A glutamine on one helix of the target, a DUF4288 domain-containing protein from Gammaproteobacteria, meets both side chains and backbone of the starting antibody Fv. The site around it takes in a neighbouring helix, a strand and loops bearing aspartates. Every structure and outcome here is predicted by computation, and no binding has been measured.

Target sequence: MSNLMAVLLNGIAQLEYDRHDDLPIFHVAYLRKMDKKMDGGITLGDEKIDNPDKDQRAKFVAATLYAAMKDDNLSLSQACTTWLAENLPELKQVKFNDTEGEVEIDLVFDEDYIKQQTVNFPGIDLNK

Starting Fv: VH: EVQLVQSGAEVKKPGESLRISCKGSGYIDSLGYISWVRQMPGKGLEWMGRINPDSSTQNYSPSFQGHVTLSADKSISTAYLQWSSLKASDTAIYYCARPPNLNIVGFDSWGQGTLVTVSS VL: DIQMTQSPSSLSASVGDRVTITCRASQSVFYAVNWYQQKPGKAPKLLIYAARRLASGVPSRFSGRLSGTDFTLTISSLQPEDFATYYCQQNANYPFTFGQGTKVEIK

A model of the two together, with the target as the first chain:
């Protein structure tokens, strides 16, 4: 099993992050900017939180990730994915399930992401 | 990975209209935008725009906005690139391309290209 | 719009040489840069995605690296089949612009 963290939308993987990869210095600086912005407070749903803890920041970053994915903003999506993977080292999956304009966010710590390979040739099933 | 099959080469005159097609074979999921890429003779690749066949959402490069129209027919897994009035400078090879569902991957599927020749 | 400035525009090299091609993004694109190979008369083929990930079936002599807004494609030991034109592309935000291309000619 690899140390992959994945982001899924309705069961389909959208982004992957491999914790074995080196984190470039410029991306470390970017993550620090994200934390400095959250030091000024965040809003989760209708609630303003002035001094968010790590779990509250994780929920906010996950919501930001969902919005970025829906806006086709890949650079922000990757930054949010990186923040979650680096700040929550045990996080295995970020699952988004959106139905009828509502989104459910599930941060999964206890079930590894298993990359499934889909063969594009009809009539051959190599899914193991 | 979806195979993309494009319509055949076209020889046209300036001022004529044209619609070329890109048909996906295999499974096409809801997150698969189809992009169009122009390559003029001896030149590089130019991203023209994309369309999501499911939502009909489109984005155009500013260089092509108003010059071409993108459309799609989800029921037959087909995207279209259309000109209402061709110019000689539209002579090029046109590719359709798409990424897989994994957002971080670039265009891993390309059509074979459609040569459009516009000459009087 | 994000511009991708690719260099060099062409180069000549011998089989076995190490070849490096660079692209600079006009603004931050995080990891969202792809590299493509195009041989004459063929559609482009994805080589590298997310700045440094090898696409399926791509030989390990190809690698990608990033530093800030600078991105590089390296061919560690050039082979005869690597004669082609190479393009970078950002897919961070539309329009998903390509670099101008680098033609690699085998000496």
């Amino acid at each position: 099993m690899s140390n992959l963290m994945a982001v899924l939308l309705n069961g389909i993987a959208q982004l992957e992050y491999d914790r074995h990869d080196d984190l470039p210095i410029f991306h470390v600086a970017y993550l620090r900017k994200m934390d400095k912005k959250m030091d000024g407070g965040i809003t989760l749903g209708d609630e303003k939180i002035d001094n968010p803890d790590k779990d509250q920041r994780a929920k906010f970053v996950a919501a930001t990730l969902y919005a970025a994915m829906k806006d086709d903003n890949l650079s922000l999506s990757q930054a949010c994915t990186t923040w979650l993977a680096e700040n929550l080292p045990e996080l295995k999956q970020v699952k988004f399930n959106d139905t009828e304009g509502e989104v459910e966010i599930d941060l999964v710590f206890d079930e590894d992401y298993i990359k499934q390979q889909t063969v594009n040739f009809p009539g051959i099933d190599l899914n193991k | 990975e979806v195979q993309l099959v494009q319509s055949g080469a076209e020889v046209k005159k300036p001022g004529e209209s044209l619609r070329i097609s890109c048909k996906g074979s295999g499974y096409i999921d809801s997150l698969g935008y189809i992009s169009w890429v122009r390559q003029m003779p001896g030149k590089g690749l130019e991203w023209m725009g994309r369309i999501n066949p499911d939502s009909s959402t489109q984005n155009y490069s500013p260089s092509f906005q108003g010059h071409v129209t993108l459309s799609a027919d989800k029921s037959i897994s087909t995207a279209y690139l259309q000109w209402s009035s061709l110019k000689a400078s539209d002579t090029a090879i046109y590719y359709c391309a798409r990424p897989p569902n994994l957002n971080i991957v670039g265009f891993d599927s390309w059509g074979q290209g459609t040569l459009v020749t516009v000459s009087s | 719009d994000i511009q991708m400035t690719q260099s060099p525009s062409s180069l000549s090299a011998s089989v076995g040489d190490r070849v490096t091609i660079t692209c600079r993004a006009s603004q931050s694109v995080f990891y969202a840069v792809n590299w493509y190979q195009q041989k004459p008369g063929k559609a482009p083929k994805l080589l590298i995605y997310a700045a440094r990930r090898l696409a399926s079936g791509v030989p390990s002599r190809f690698s990608g690296r990033l530093s800030g807004t600078d991105f590089t494609l390296t061919i560690s030991s050039l082979q005869p089949e690597d004669f082609a034109t190479y393009y970078c592309q950002q897919n961070a935000n539309y329009p998903f612009t390509f670099g101008q291309g680098t033609k690699v000619e085998i000496k």

Binder residues carry HC or LC for the heavy or light chain, and residues without a prefix belong to the target. Numbering is sequential along each chain.

At the start, CDR-H3 lies along the strand from I12 to E16. In CDR-L1, LC F30 rests against both helices, while LC Y31 and LC A32 hydrogen-bond through the backbone to Q78, that central glutamine. CDR-L2 arginines pair with D21, and HC R50 pairs with D72. Each round is built on the current lead and compared with it.

## Round 1: HC N103Q + LC R52K

The predicted effect of HC N103Q + LC R52K is strongly negative. HC N103, in CDR-H3, packs on Q14 and bonds to it backbone to backbone. LC R52, in CDR-L2, forms a salt bridge with D21 and a hydrogen bond to the D22 backbone. Both substitutions are chemically mild, yet the variant has no reliable placement, and their effects cannot be separated. The starting design remains the lead.

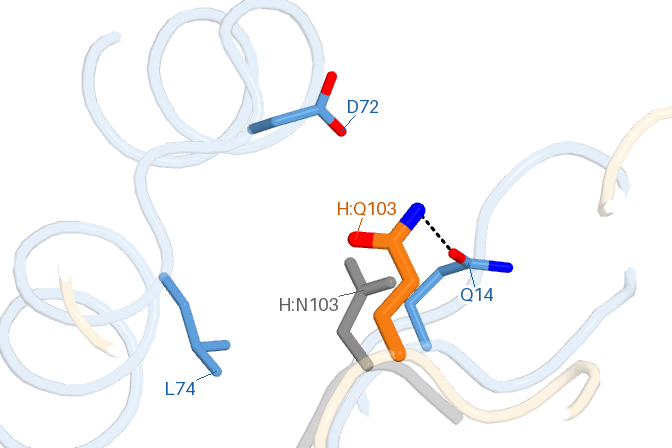
HC N103Q is shown with target Q14, D72 and L74, with the old side chain gray, the new one orange and target residues blue. Here and below, any dashes link polar atoms that lie close in one sampled model; the discussion ignores those that don't recur across predictions.

## Round 2: HC R50Q + HC L102S

With HC R50Q + HC L102S, computed binding goes down sharply. Glutamine lacks the charge that pairs HC R50, in CDR-H2, with D72. Serine offers little of the surface that HC L102 lays along A13 to E16. Either loss might explain why no dependable pose emerges, and the pair is dropped.

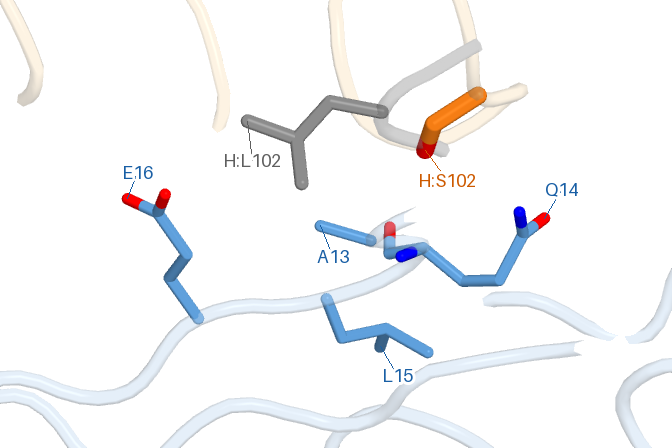
HC L102S is shown with target A13, Q14, L15 and E16, the variant laid onto the earlier design's pose.

## Round 3: HC I104S

HC I104S is expected to enhance affinity. This CDR-H3 position trades packing on L15 for a hydrogen bond to the Q14 backbone. The gain comes even though HC N101 loses touch with I12, and HC L102 with A13 and L15. A polar side chain seems to suit this spot, where the strand offers backbone partners. The variant becomes the current lead.

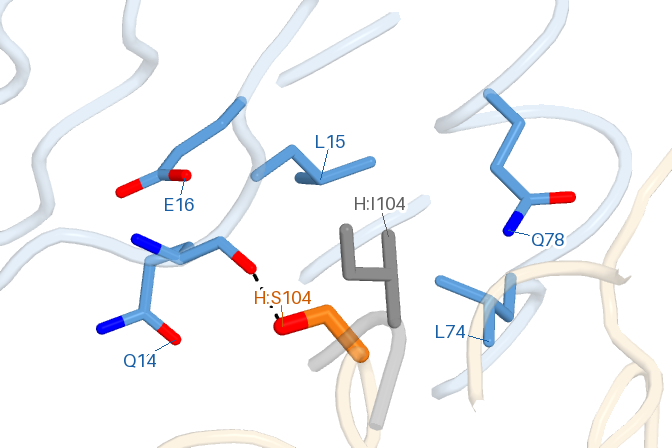
HC I104S is shown with target Q14, L15, E16, L74 and Q78.

## Round 4: LC N91D

Predicted binding is greatly reduced by LC N91D. This CDR-L3 residue only grazes L74 as either asparagine or aspartate, so the contacts do not explain the drop. A negative charge may be costly beside a hydrophobic residue. LC N91 stays.

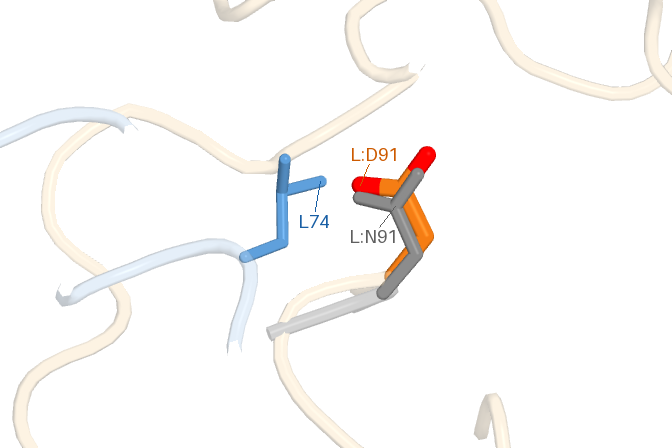
LC N91D is shown with target L74.

## Round 5: HC L102F

On substituting HC L102F, the modelled interface deteriorates. Leucine and phenylalanine both pack on Q14, so the larger ring finds no new partner. Its rigid shape may fit the strand less well, though the contacts show no clear cause. Leucine is retained.

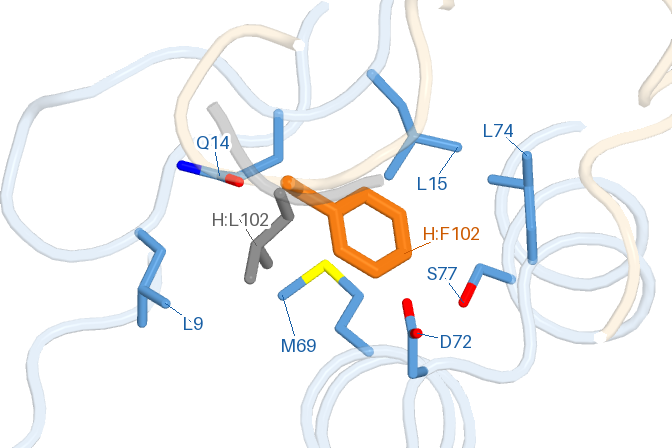
HC L102F is shown with target residues including Q14, L15, M69 and L74.

## Round 6: LC R53K + LC Y94T

For LC R53K + LC Y94T, the predicted effect is positive. In CDR-L2, lysine keeps the salt bridge to D21 and also reaches D18, a natural match for this acidic patch. LC position 94, in CDR-L3, has no lasting target contact before or after. Elsewhere, HC L102 recovers its packing on A13, L15 and E16. Neither substitution can be credited alone, and both enter the current lead.

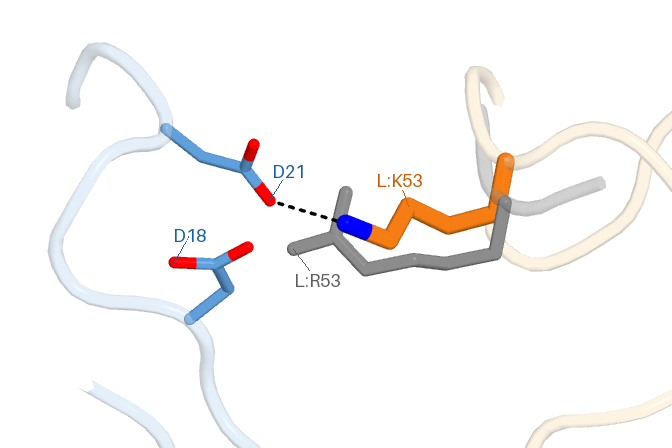
LC R53K is shown with target D18 and D21.

## Round 7: HC I28T

HC I28T leaves predicted binding essentially unchanged. The CDR-H1 isoleucine has no persistent partner, whereas threonine packs on V119 near the target's C-terminus. That contact lies outside the main site and appears to add little, so it is not carried forward.

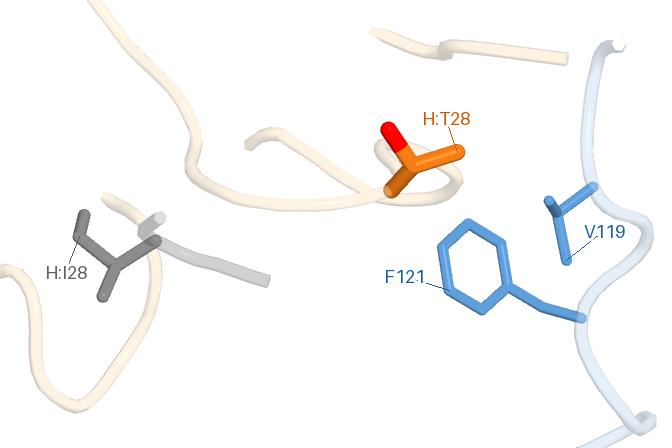
HC I28T is shown with target V119 and F121, the old binder laid onto the new pose.

## Round 8: HC N103L

Computed binding goes up sharply with HC N103L. Leucine preserves the backbone hydrogen bond to Q14 and adds packing on Q14, L15 and M69. Next door, HC S104 now hydrogen-bonds to Q78. The likely reason for the gain is that L15 and M69 form a nonpolar patch that leucine covers better than a polar amide can. This variant takes over as the current lead.

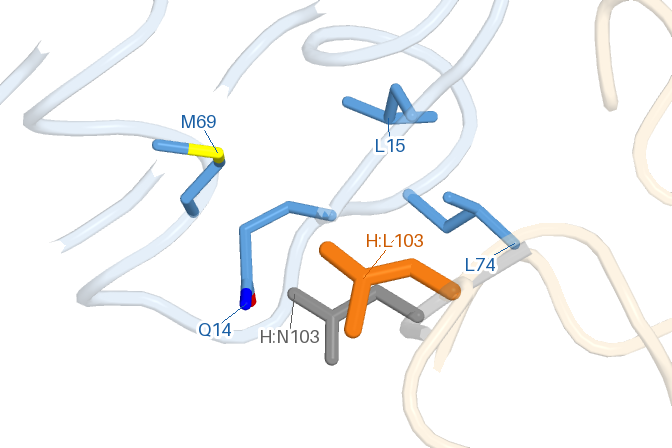
HC N103L is shown with target Q14, L15, M69 and L74.

## Round 9: HC S104L + LC Y31D

Together, HC S104L + LC Y31D are expected to reduce affinity substantially. HC L104 packs on L15, L74 and Q78 but gives up the serine's hydrogen bond, while HC L103 gains contact with L74. LC D31 packs on Q78 and hydrogen-bonds to it, but loses the tyrosine's packing on H27 and backbone bond to Q78. The bond from LC A32 to Q78 also goes, as does framework LC L66 packing on P24.

The extra nonpolar contact apparently cannot offset the disruption around Q78. Neither substitution is isolated here, and neither is kept.

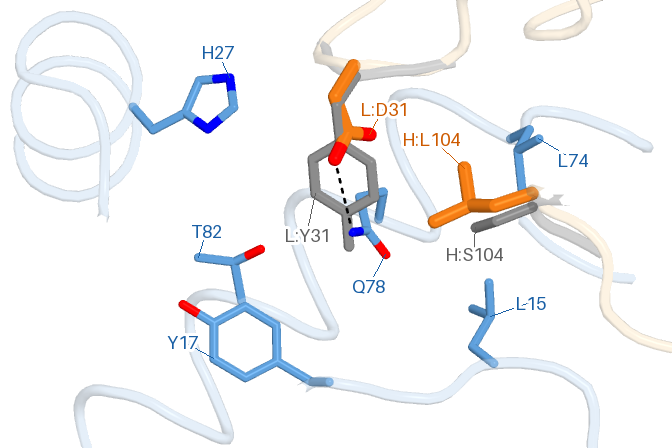
LC Y31D and HC S104L are shown with target residues including L15, H27, L74 and Q78.

## Round 10: HC S104Q

Predicted binding holds about level with HC S104Q. Glutamine exchanges the bond to Q78 for packing on L15 and a hydrogen bond to the E16 backbone. LC Y31 gains contact with P24 and a bond to H27, LC R52 shifts its packing from P24 to D21, and HC L103 loses L15. The position evidently has room for a longer polar side chain, but serine stays.

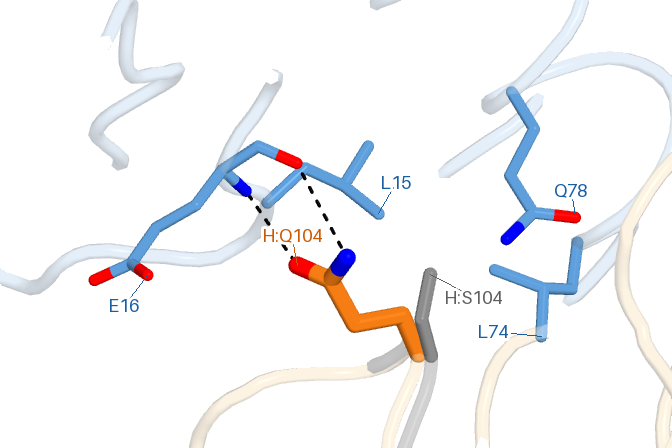
HC S104Q is shown with target L15, E16, L74 and Q78.

## Round 11: HC S104L + LC A92Y

The modelled interface deteriorates severely with HC S104L + LC A92Y, and the Fv cannot be placed with confidence. Leucine cannot make the side-chain bond from HC S104 to Q78. Tyrosine may crowd the spot where LC A92, in CDR-L3, bonds backbone to backbone with L74. HC S104L has now appeared in two unfavorable pairs, which is suggestive but does not isolate it. The current lead stands.

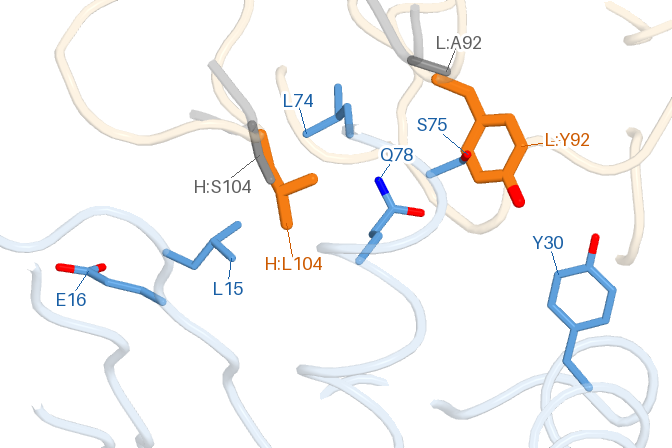
LC A92Y and HC S104L are shown with target residues including L15, L74, S75 and Q78.

## Round 12: LC K53S + LC N93T

The predicted effect of LC K53S + LC N93T is roughly neutral. Serine gives up the salt bridge to D21. In CDR-L3, threonine packs on N73, where asparagine only brushes D72, N73 and S75. Either the salt bridge matters little or the new packing compensates for it. The pair is not adopted.

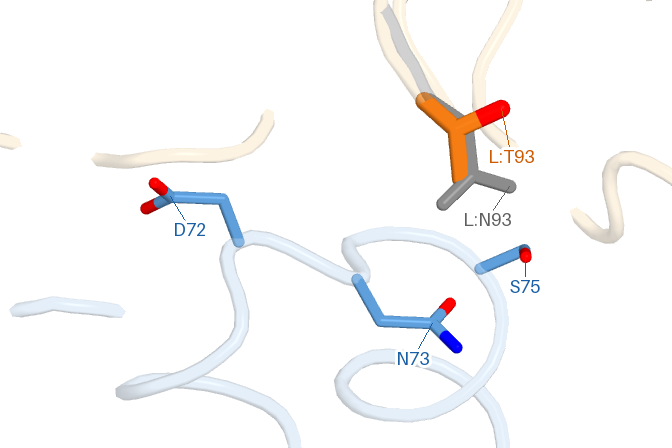
LC N93T is shown with target D72, N73 and S75.

## Round 13: LC Y31V

LC Y31V is expected to reduce affinity. Valine still packs on Q78 but loses H27 and the backbone bond to Q78. LC A32 and HC S104 also lose their bonds to Q78, and HC N101 leaves I12. A ring that reaches H27 may help hold CDR-L1 in position against the glutamine. Tyrosine is kept.

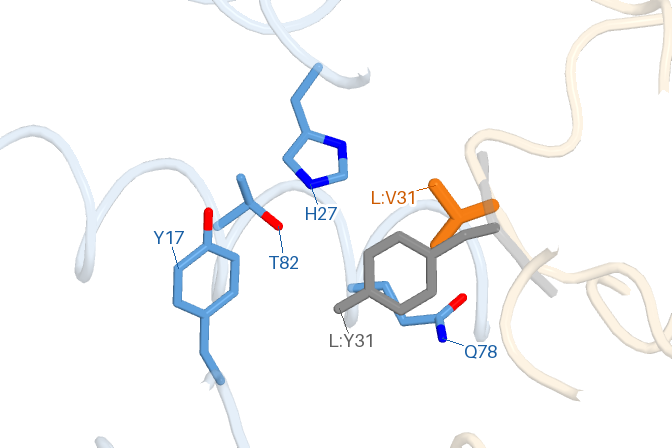
LC Y31V is shown with target Y17, H27, Q78 and T82.

## Round 14: LC A92S

With LC A92S, computed binding stays about the same. Serine keeps the backbone bond to L74 and adds a hydrogen bond to S75. A small hydroxyl fits, but its bond may only repay the cost of shedding water. Alanine remains in the current lead.

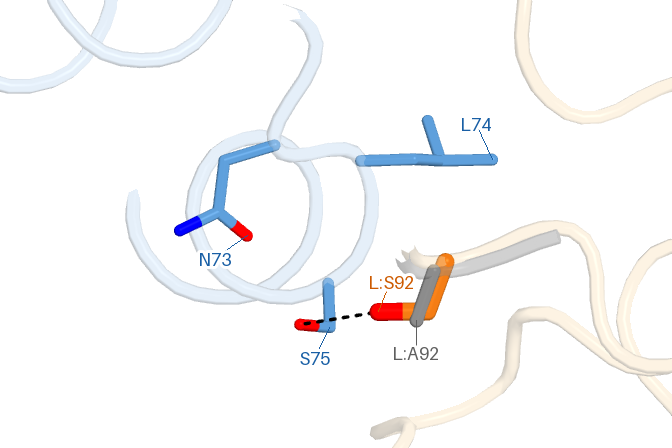
LC A92S is shown with target N73, L74 and S75.

## Round 15: LC S28T

LC S28T makes no clear difference to predicted binding. The CDR-L1 serine only skims S75, and threonine has no consistent contact. LC R52 also loses its packing on P24, at no evident cost. LC position 28 seems peripheral, and the substitution is set aside.

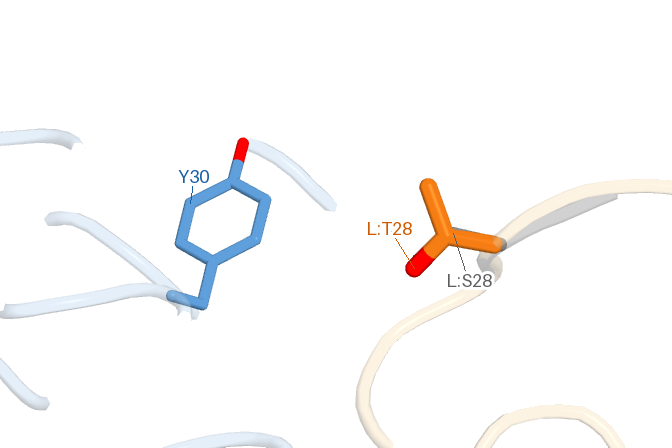
LC S28T is shown with target Y30.

## Round 16: LC F30S + LC Y31N

After LC F30S + LC Y31N, predicted binding is much reduced and no credible pose remains. LC F30 spans H27 and Y30 on one helix and S75, Q78, A79 and T82 on the other, with LC Y31 beside it on H27 and Q78. Small polar residues probably cannot replace that aromatic surface, although the share of each is unknown. Both rings stay.

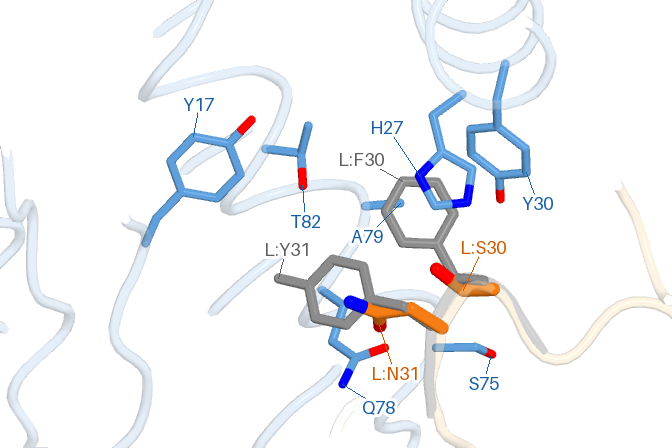
LC F30S and LC Y31N are shown with target residues including H27, Y30, Q78 and T82, the variant laid onto the earlier design's pose.

## Round 17: LC Y31H

Predicted binding is about unchanged by LC Y31H. Like tyrosine, histidine packs on H27 and Q78 and keeps the backbone bond to Q78. Set beside the valine result, this suggests that a flat ring matters more than the tyrosine hydroxyl. The current lead is retained.

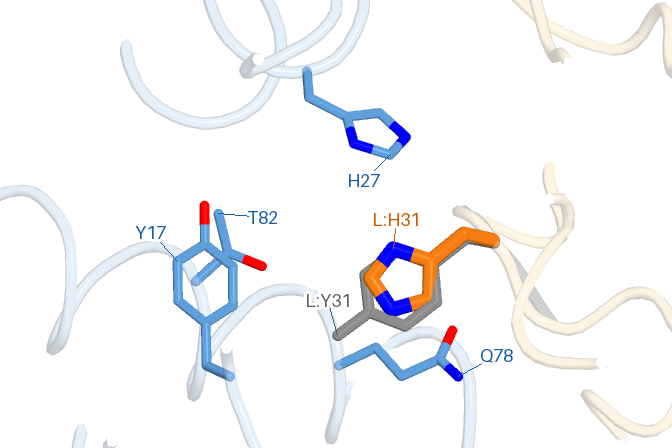
LC Y31H is shown with target Y17, H27, Q78 and T82.

## The final design

The best design overall comes from round 8 and carries HC N103L + HC I104S + LC R53K + LC Y94T. Its predicted binding is greatly improved over the start, and its interface is modelled with confidence.

Final Fv: VH: EVQLVQSGAEVKKPGESLRISCKGSGYIDSLGYISWVRQMPGKGLEWMGRINPDSSTQNYSPSFQGHVTLSADKSISTAYLQWSSLKASDTAIYYCARPPNLLSVGFDSWGQGTLVTVSS VL: DIQMTQSPSSLSASVGDRVTITCRASQSVFYAVNWYQQKPGKAPKLLIYAARKLASGVPSRFSGRLSGTDFTLTISSLQPEDFATYYCQQNANTPFTFGQGTKVEIK

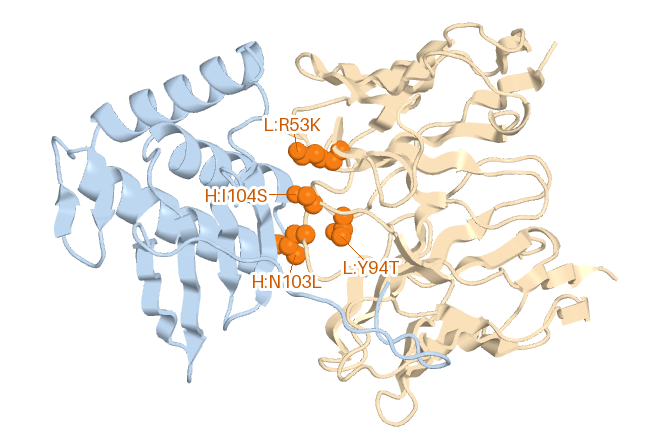
The whole final complex is shown with the target pale blue, the binder pale orange and side chains that differ from the start as orange spheres.

## What this target wants from a binder

Along the strand, the predictions favor leucine at HC 102 and HC 103, with the latter bonding to the Q14 backbone and covering L15 and M69. They favor a polar hydrogen-bonding residue at HC 104, where serine and glutamine do about equally well.

Against the helices, they favor tyrosine or histidine at LC 31, with the backbone bonds from LC 31 and LC 32 to Q78 intact. LC F30 makes the broadest contact and looks worth keeping, though it is never changed alone. Alanine or serine suits LC 92, beside L74. HC R50 near D72 and LC R52 near D21 and D22 are prudent to keep, on evidence from paired substitutions only, while the charge at LC 53 may be dispensable.

The predictions argue against aspartate at LC 91, phenylalanine at HC 102, valine at LC 31 and isoleucine at HC 104. Less certainly, they disfavor leucine at HC 104, a bulky residue at LC 92 and the loss of both CDR-L1 rings.